Side chain choices for a minibinder against UreE

The target is urease accessory protein UreE from an unclassified Synechococcus: MIPAAASLSPEPQPPVLTRRFFGGNPAALRLALSAEERQCLRGRRHSVCGRPLLLHLPRGEALQPGELLAPASGDELLVRVEAAPEPLLQVRAADPLALLQAAYHLGNRHVALEIQPGELRLLQDPVLAHLLEHRGLWLQAIVAPFLPESGAYGHADAHSNADAHSHADGHGHAHGHSHEHGHSHAAAHSHDG

The starting design is a 63-residue minibinder: MEYVYQDEKGNFRLTEEALRRLSPELRAEMRRDMKDAGPSESPEDKLFFFEYVIREELAKAAQ

The predicted pose of the binder on its target:
Amino acid sequence: MIPAAASLSPEPQPPVLTRRFFGGNPAALRLALSAEERQCLRGRRHSVCGRPLLLHLPRGEALQPGELLAPASGDELLVRVEAAPEPLLQVRAADPLALLQAAYHLGNRHVALEIQPGELRLLQDPVLAHLLEHRGLWLQAIVAPFLPESGAYGHADAHSNADAHSHADGHGHAHGHSHEHGHSHAAAHSHDG
Amino acid sequence: MEYVYQDEKGNFRLTEEALRRLSPELRAEMRRDMKDAGPSESPEDKLFFFEYVIREELAKAAQ
């Protein structure tokens, strides 16, 4: 027997969060995000309890753990941002100079790093783990919130001059530079060419 | 979705209806947002959000 009550209400739009601020206000919901997810200020997310949320925040800095997100008016639905645990490598050394050198070389590879007294943390990566062990560093796999140094994800100006176009869009004018869609920052290492 | 879809290559694109209703400036902004969408979001989450944004912009333009 099919139940007679299969009627569904139209699904309401998820709450839209357009403001961000720091405060001690109690939050109705918690939103646990990885470091990469905290870079993205727009999109659909799901709270810890599974409730869908729409982030539509102004462009700006990455979300910080502890921030509150709120709808355009009122504070009836506050959402606290948290750093979700991620698989990390914890890096230590007997010699503090070795950590400084490691941080320099990892930064040169554009690796996001968390720098703490006496240790570095980065996302687990077998290639990087091998390289760091070869340098005599001590590694441990951990699962923890990842709080990389600001600027760690690079700022690669979305240097996409917006030549991204479909022809139906009224493109047609040669804005004509062939821009690197790659991130030109890393190319500074190229000698000539 | 009425205004956004994902093509066979996985790229997000504007529908003909969106192209008809959006100004060239809004089209450029939406394309930029669709290129900048983070890799950690599912395609469904992305489509939902892009559709929401377009509907909000069209509602604003109609007043």

The site combines an arginine-rich stretch (target R42, R44, R45 and R59) with a mostly nonpolar patch (target P14, V16, L54 and H56). The binder meets the arginines with D33, E41 and D45, and the patch with F48, F49 and Y52 from its third helix. Every structure and every effect on binding described here is a computer prediction, with nothing measured. Each round mutates the best design so far, which I call the reference.

Round 1 is Y to T at position 52, and it comes out far behind in the prediction. The tyrosine lies against target V16, L54 and H56, whereas the variant has no reliable placement on UreE. Threonine is probably too short to cover that surface.

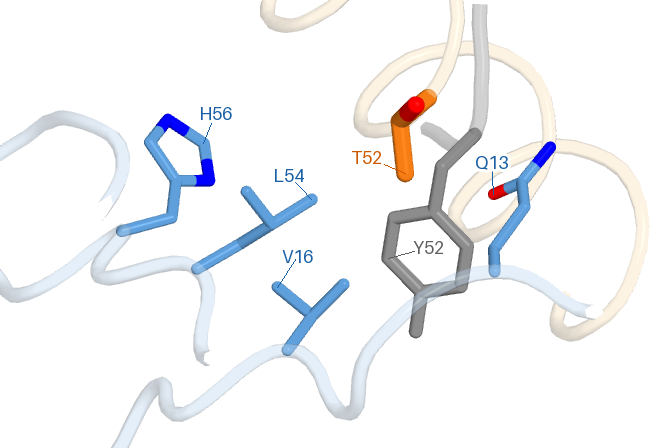
Y to T at position 52 near target V16, L54 and H56, with the old side chain gray, the new one orange and target residues blue. Here and below, any dashes link polar atoms that lie close in one sampled model; the text follows the consensus of the predictions, so the two can differ.

Round 2 combines E to W at position 41 with F to W at position 48. The pair is computed to be strongly unfavorable. In the reference, loop residue E41 forms a salt bridge with target R45, and F48 rests on target P14, R44 and L54. Lost charge or added bulk could be responsible, but the variant's position is too uncertain to tell.

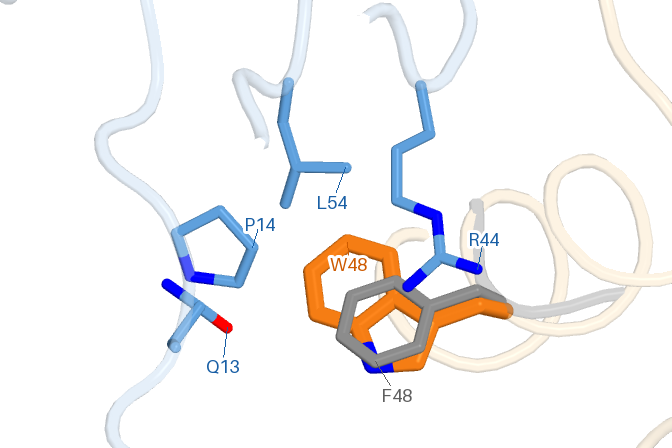
F to W at position 48, overlaid on the reference pose beside target P14, R44 and L54.

Round 3 tries E to M at position 41 alone, which falls far behind in the prediction. No convincing complex forms. Methionine is long enough to lie along target R45 but cannot pair with its charge, so the salt bridge seems to be what matters.

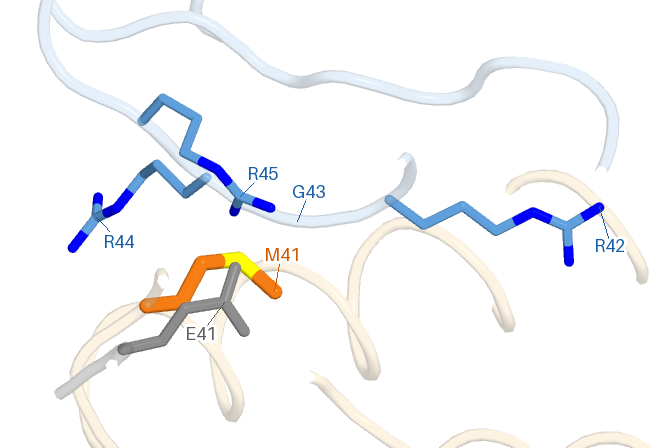
E to M at position 41, overlaid on the reference pose near target R42, R44 and R45.

In round 4, D to R at position 45 is computed to be very unfavorable. The aspartate in helix 3 pairs with target R44. An arginine would put two positive charges together, which may be why the binder no longer docks clearly.

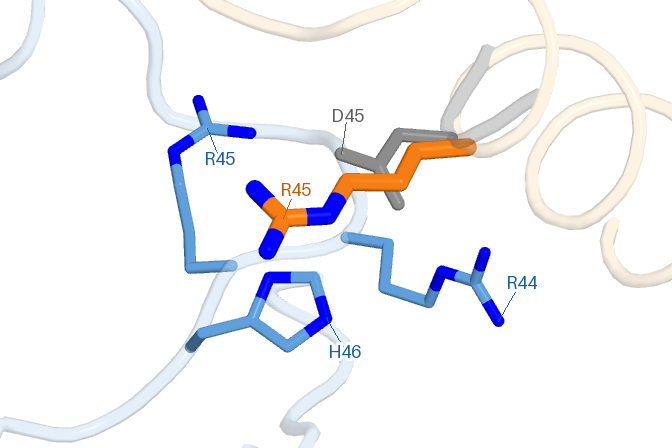
D to R at position 45, overlaid on the reference pose near target R44, R45 and H46.

Round 5 makes L to R at position 19 and F to E at position 48, and the result comes out behind in the prediction. Binder L19, in helix 1, has no consistent target contact. I suspect the loss of the F48 ring from target P14 and L54, but the placement is uncertain and the arginine could also disturb the binder's fold.

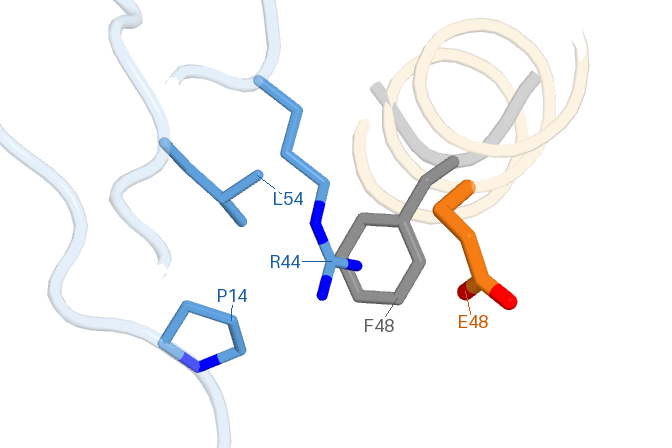
F to E at position 48, with target P14, R44 and L54.

Round 6, Y to F at position 52, is computed to be unfavorable. The ring that meets target V16, L54 and H56 survives, yet the binding mode becomes unclear. Only a hydroxyl is removed, and the contacts do not explain its importance.

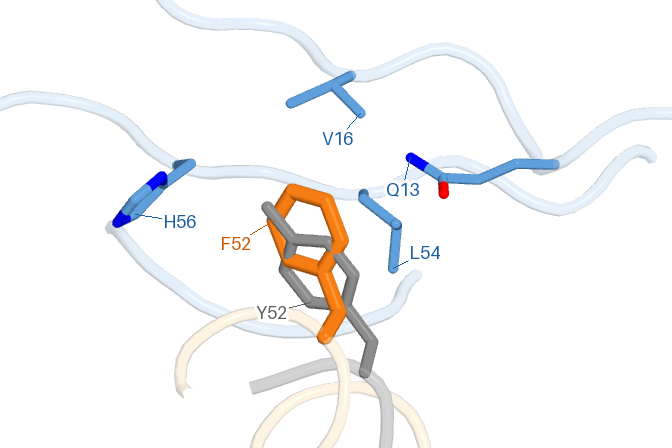
Y to F at position 52, with target V16, L54 and H56.

With D to G at position 33, round 7 ends up behind in the prediction. This helix 2 aspartate bridges to target R42 and R59, and the variant finds no dependable pose. Glycine removes the charge and may also loosen the helix.

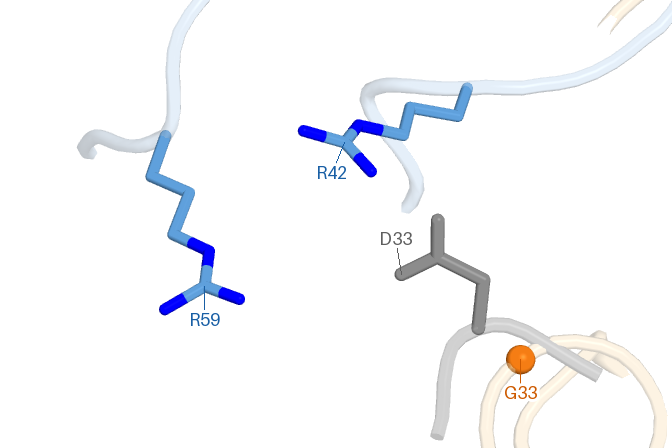
D to G at position 33, with target R42 and R59.

Round 8 is R to Q at position 27, which comes out about level in the prediction. The binder shifts, but neither side chain at this helix 2 position steadily touches UreE. The starting design remains the reference.

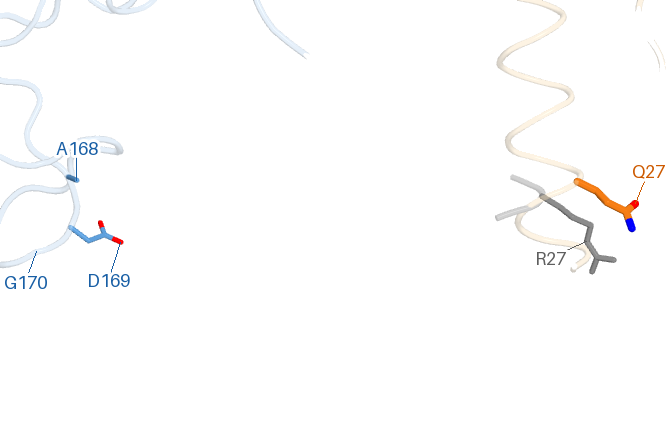
R to Q at position 27, with target A168, D169 and G170.

Round 9 tries Y to W at position 52, and it comes out ahead in the prediction. Tryptophan keeps the packing against target V16, L54 and H56 and adds packing and a hydrogen bond with target Q13. The pose adjusts, and binder D45 gains a hydrogen bond to target H46. A larger ring that can still donate a hydrogen bond plausibly suits this patch, consistent with the threonine and phenylalanine results. W52 is carried forward.

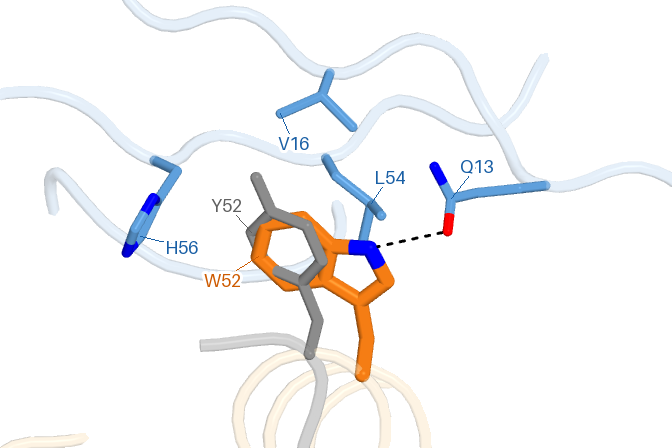
Y to W at position 52, with target Q13, V16, L54 and H56.

In round 10, D to E at position 36 is computed to be favorable. From helix 2, the aspartate only grazes target R59, while glutamate forms a salt bridge with it. The extra methylene apparently supplies the reach, and the mutation joins the reference.

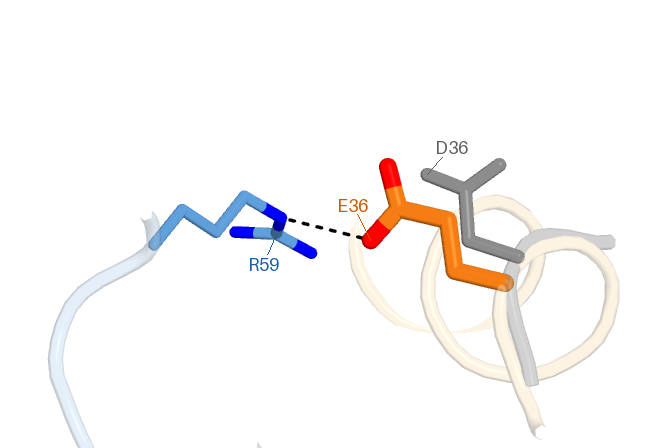
D to E at position 36, with target R59.

Round 11 is the reversal, W to Y at position 52, and it lands behind in the prediction. Tyrosine still covers target V16, L54 and H56, but the binder moves and the contacts with target Q13 disappear. This supports the preference for the larger ring, so W52 stays.

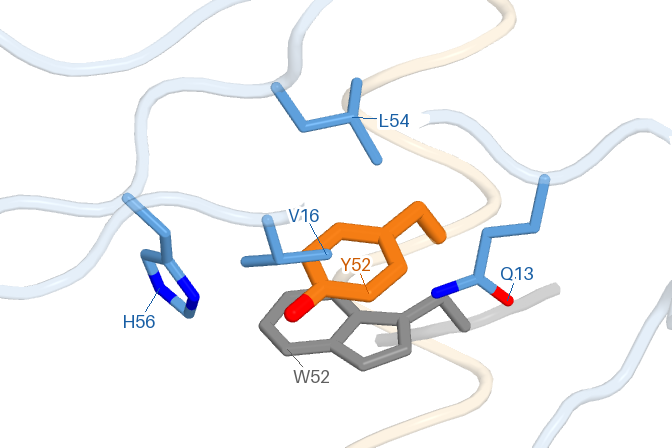
W to Y at position 52, with target Q13, V16, L54 and H56.

Round 12 pairs E to V at position 41 with F to M at position 48, a combination computed to be strongly unfavorable. Valine cannot keep the salt bridge to target R45, and methionine replaces the ring on target P14, R44 and L54. With no trustworthy complex to inspect, round 3 makes the lost charge a likely cause.

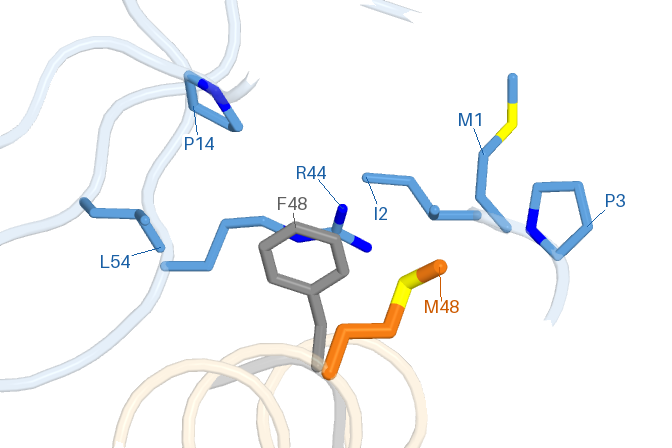
F to M at position 48, overlaid on the reference pose near target P14, R44 and L54.

Round 13, D to E at position 33, comes out ahead in the prediction and is kept. Both acids form salt bridges with target R42 and R59, so the contacts alone do not explain the gain. The longer side chain may reach its partners more comfortably.

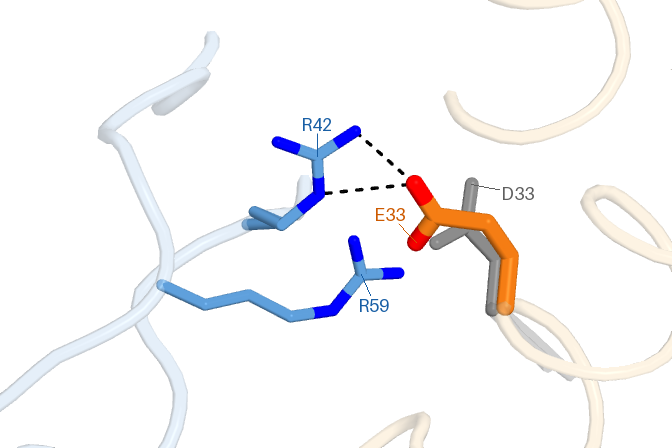
D to E at position 33, with target R42 and R59.

Round 14 brings G to S at position 38 and E to L at position 57, which together are computed to be favorable. The loop glycine hardly reaches target C40, whereas serine sits against it and hydrogen bonds to target E36. As the pose shifts, binder S40 also bonds to target E36, and binder E41 to the backbone of target R44. Position 57, in helix 3, makes no steady contact either way. The loop is the more visible explanation, but neither mutation is tested alone. Both enter the reference.

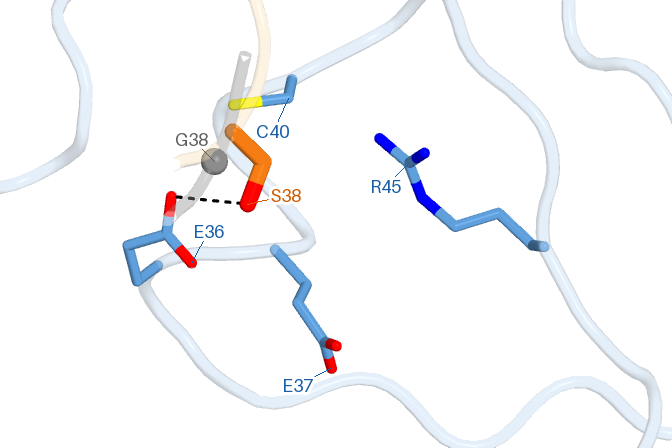
G to S at position 38, with target E36, E37, C40 and R45.

In round 15, E to Y at position 33 comes out far behind in the prediction. In the current reference the glutamate lies against target R42 and pairs with its charge. The tyrosine variant cannot be placed reliably, suggesting, as glycine does, that this position needs an acid.

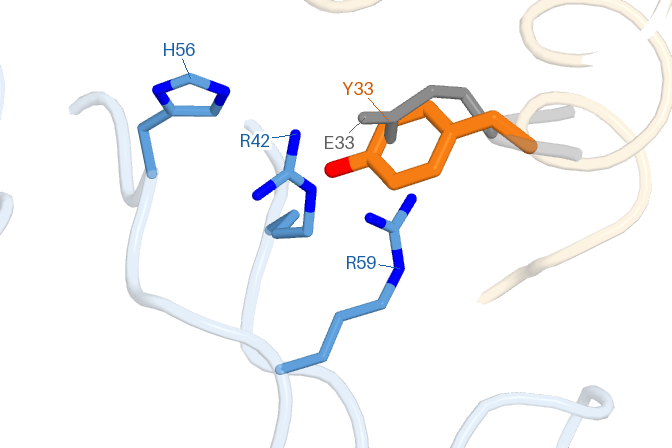
E to Y at position 33, overlaid on the reference pose near target R42, H56 and R59.

Round 16 tests F to M at position 48 alone, and it is computed to be roughly neutral. Methionine keeps target R44 but loses P14 and L54. In the shifted pose, binder E36 packs against target R59 and binder S40 against target E37, perhaps compensating. This points further toward position 41 in round 12, although the reference has changed since. F48 stays.

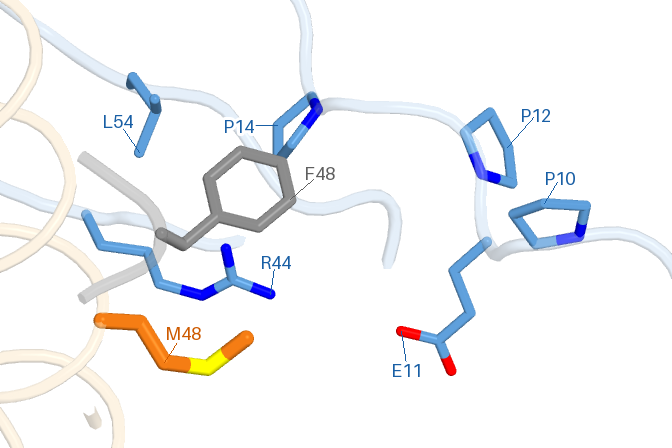
F to M at position 48, with target P14, R44 and L54.

Round 17 is E to W at position 44, computed to be very unfavorable. This helix 3 glutamate only brushes target R44, so its contacts hardly account for the loss of a clear pose. It may offer longer-range attraction, or tryptophan may simply not fit.

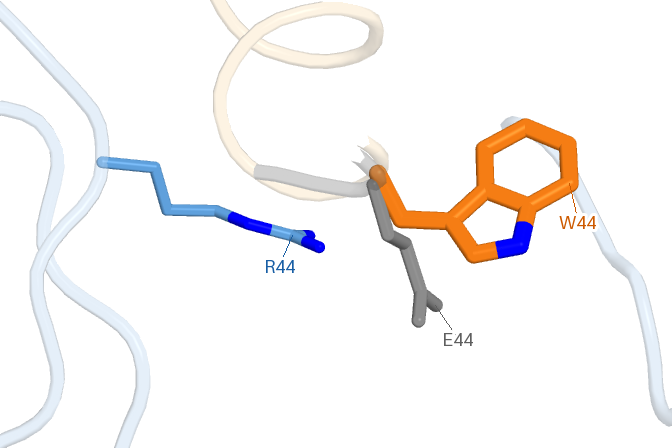
E to W at position 44, overlaid on the reference pose beside target R44.

Round 18 combines S to I at position 40 with F to K at position 48 and finishes far behind in the prediction. Isoleucine lacks the hydroxyl that serine can offer target E36, and lysine would bring positive charge next to target R44. The docking is uncertain, and either mutation could be responsible.

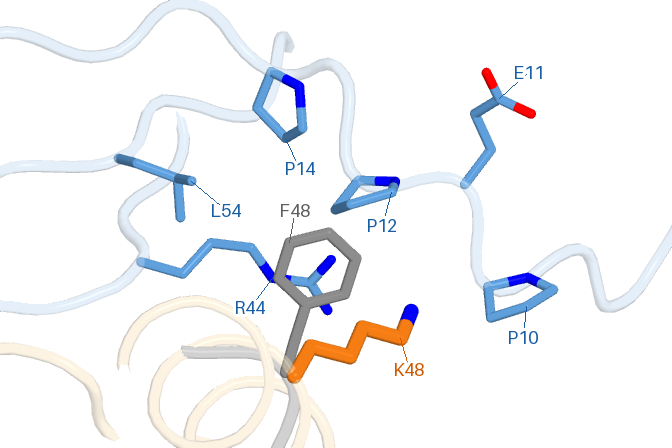
F to K at position 48, overlaid on the reference pose near target P14, R44 and L54.

The best design overall is the one from round 14, which carries E33, E36, S38, W52 and L57 and comes out far ahead of the start in the prediction, with a confidently modelled interface: MEYVYQDEKGNFRLTEEALRRLSPELRAEMRREMKEASPSESPEDKLFFFEWVIRELLAKAAQ

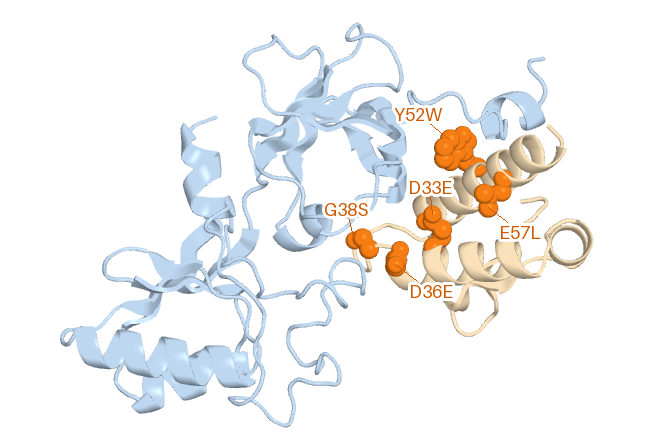
The final complex, with the target pale blue, the binder pale orange and side chains that differ from the start as orange spheres.

Against this target, the predictions favor acids facing the arginines. Binder E33 pairs with target R42, E29 and E36 with target R59, E41 with target R45, and D45 with target R44. Glutamate is preferred over aspartate at positions 33 and 36.

On the nonpolar patch, they favor tryptophan at binder position 52 and phenylalanine at 48, where methionine does about as well. In the binder's loop, serines at 38 and 40 supply hydrogen bonds to target E36, though neither is tested in isolation. The predictions argue against removing or reversing the interface's negative charges, shrinking the ring at 52, or putting tryptophan at 44. Charged residues at 48 also look risky, but that evidence comes only from paired mutations.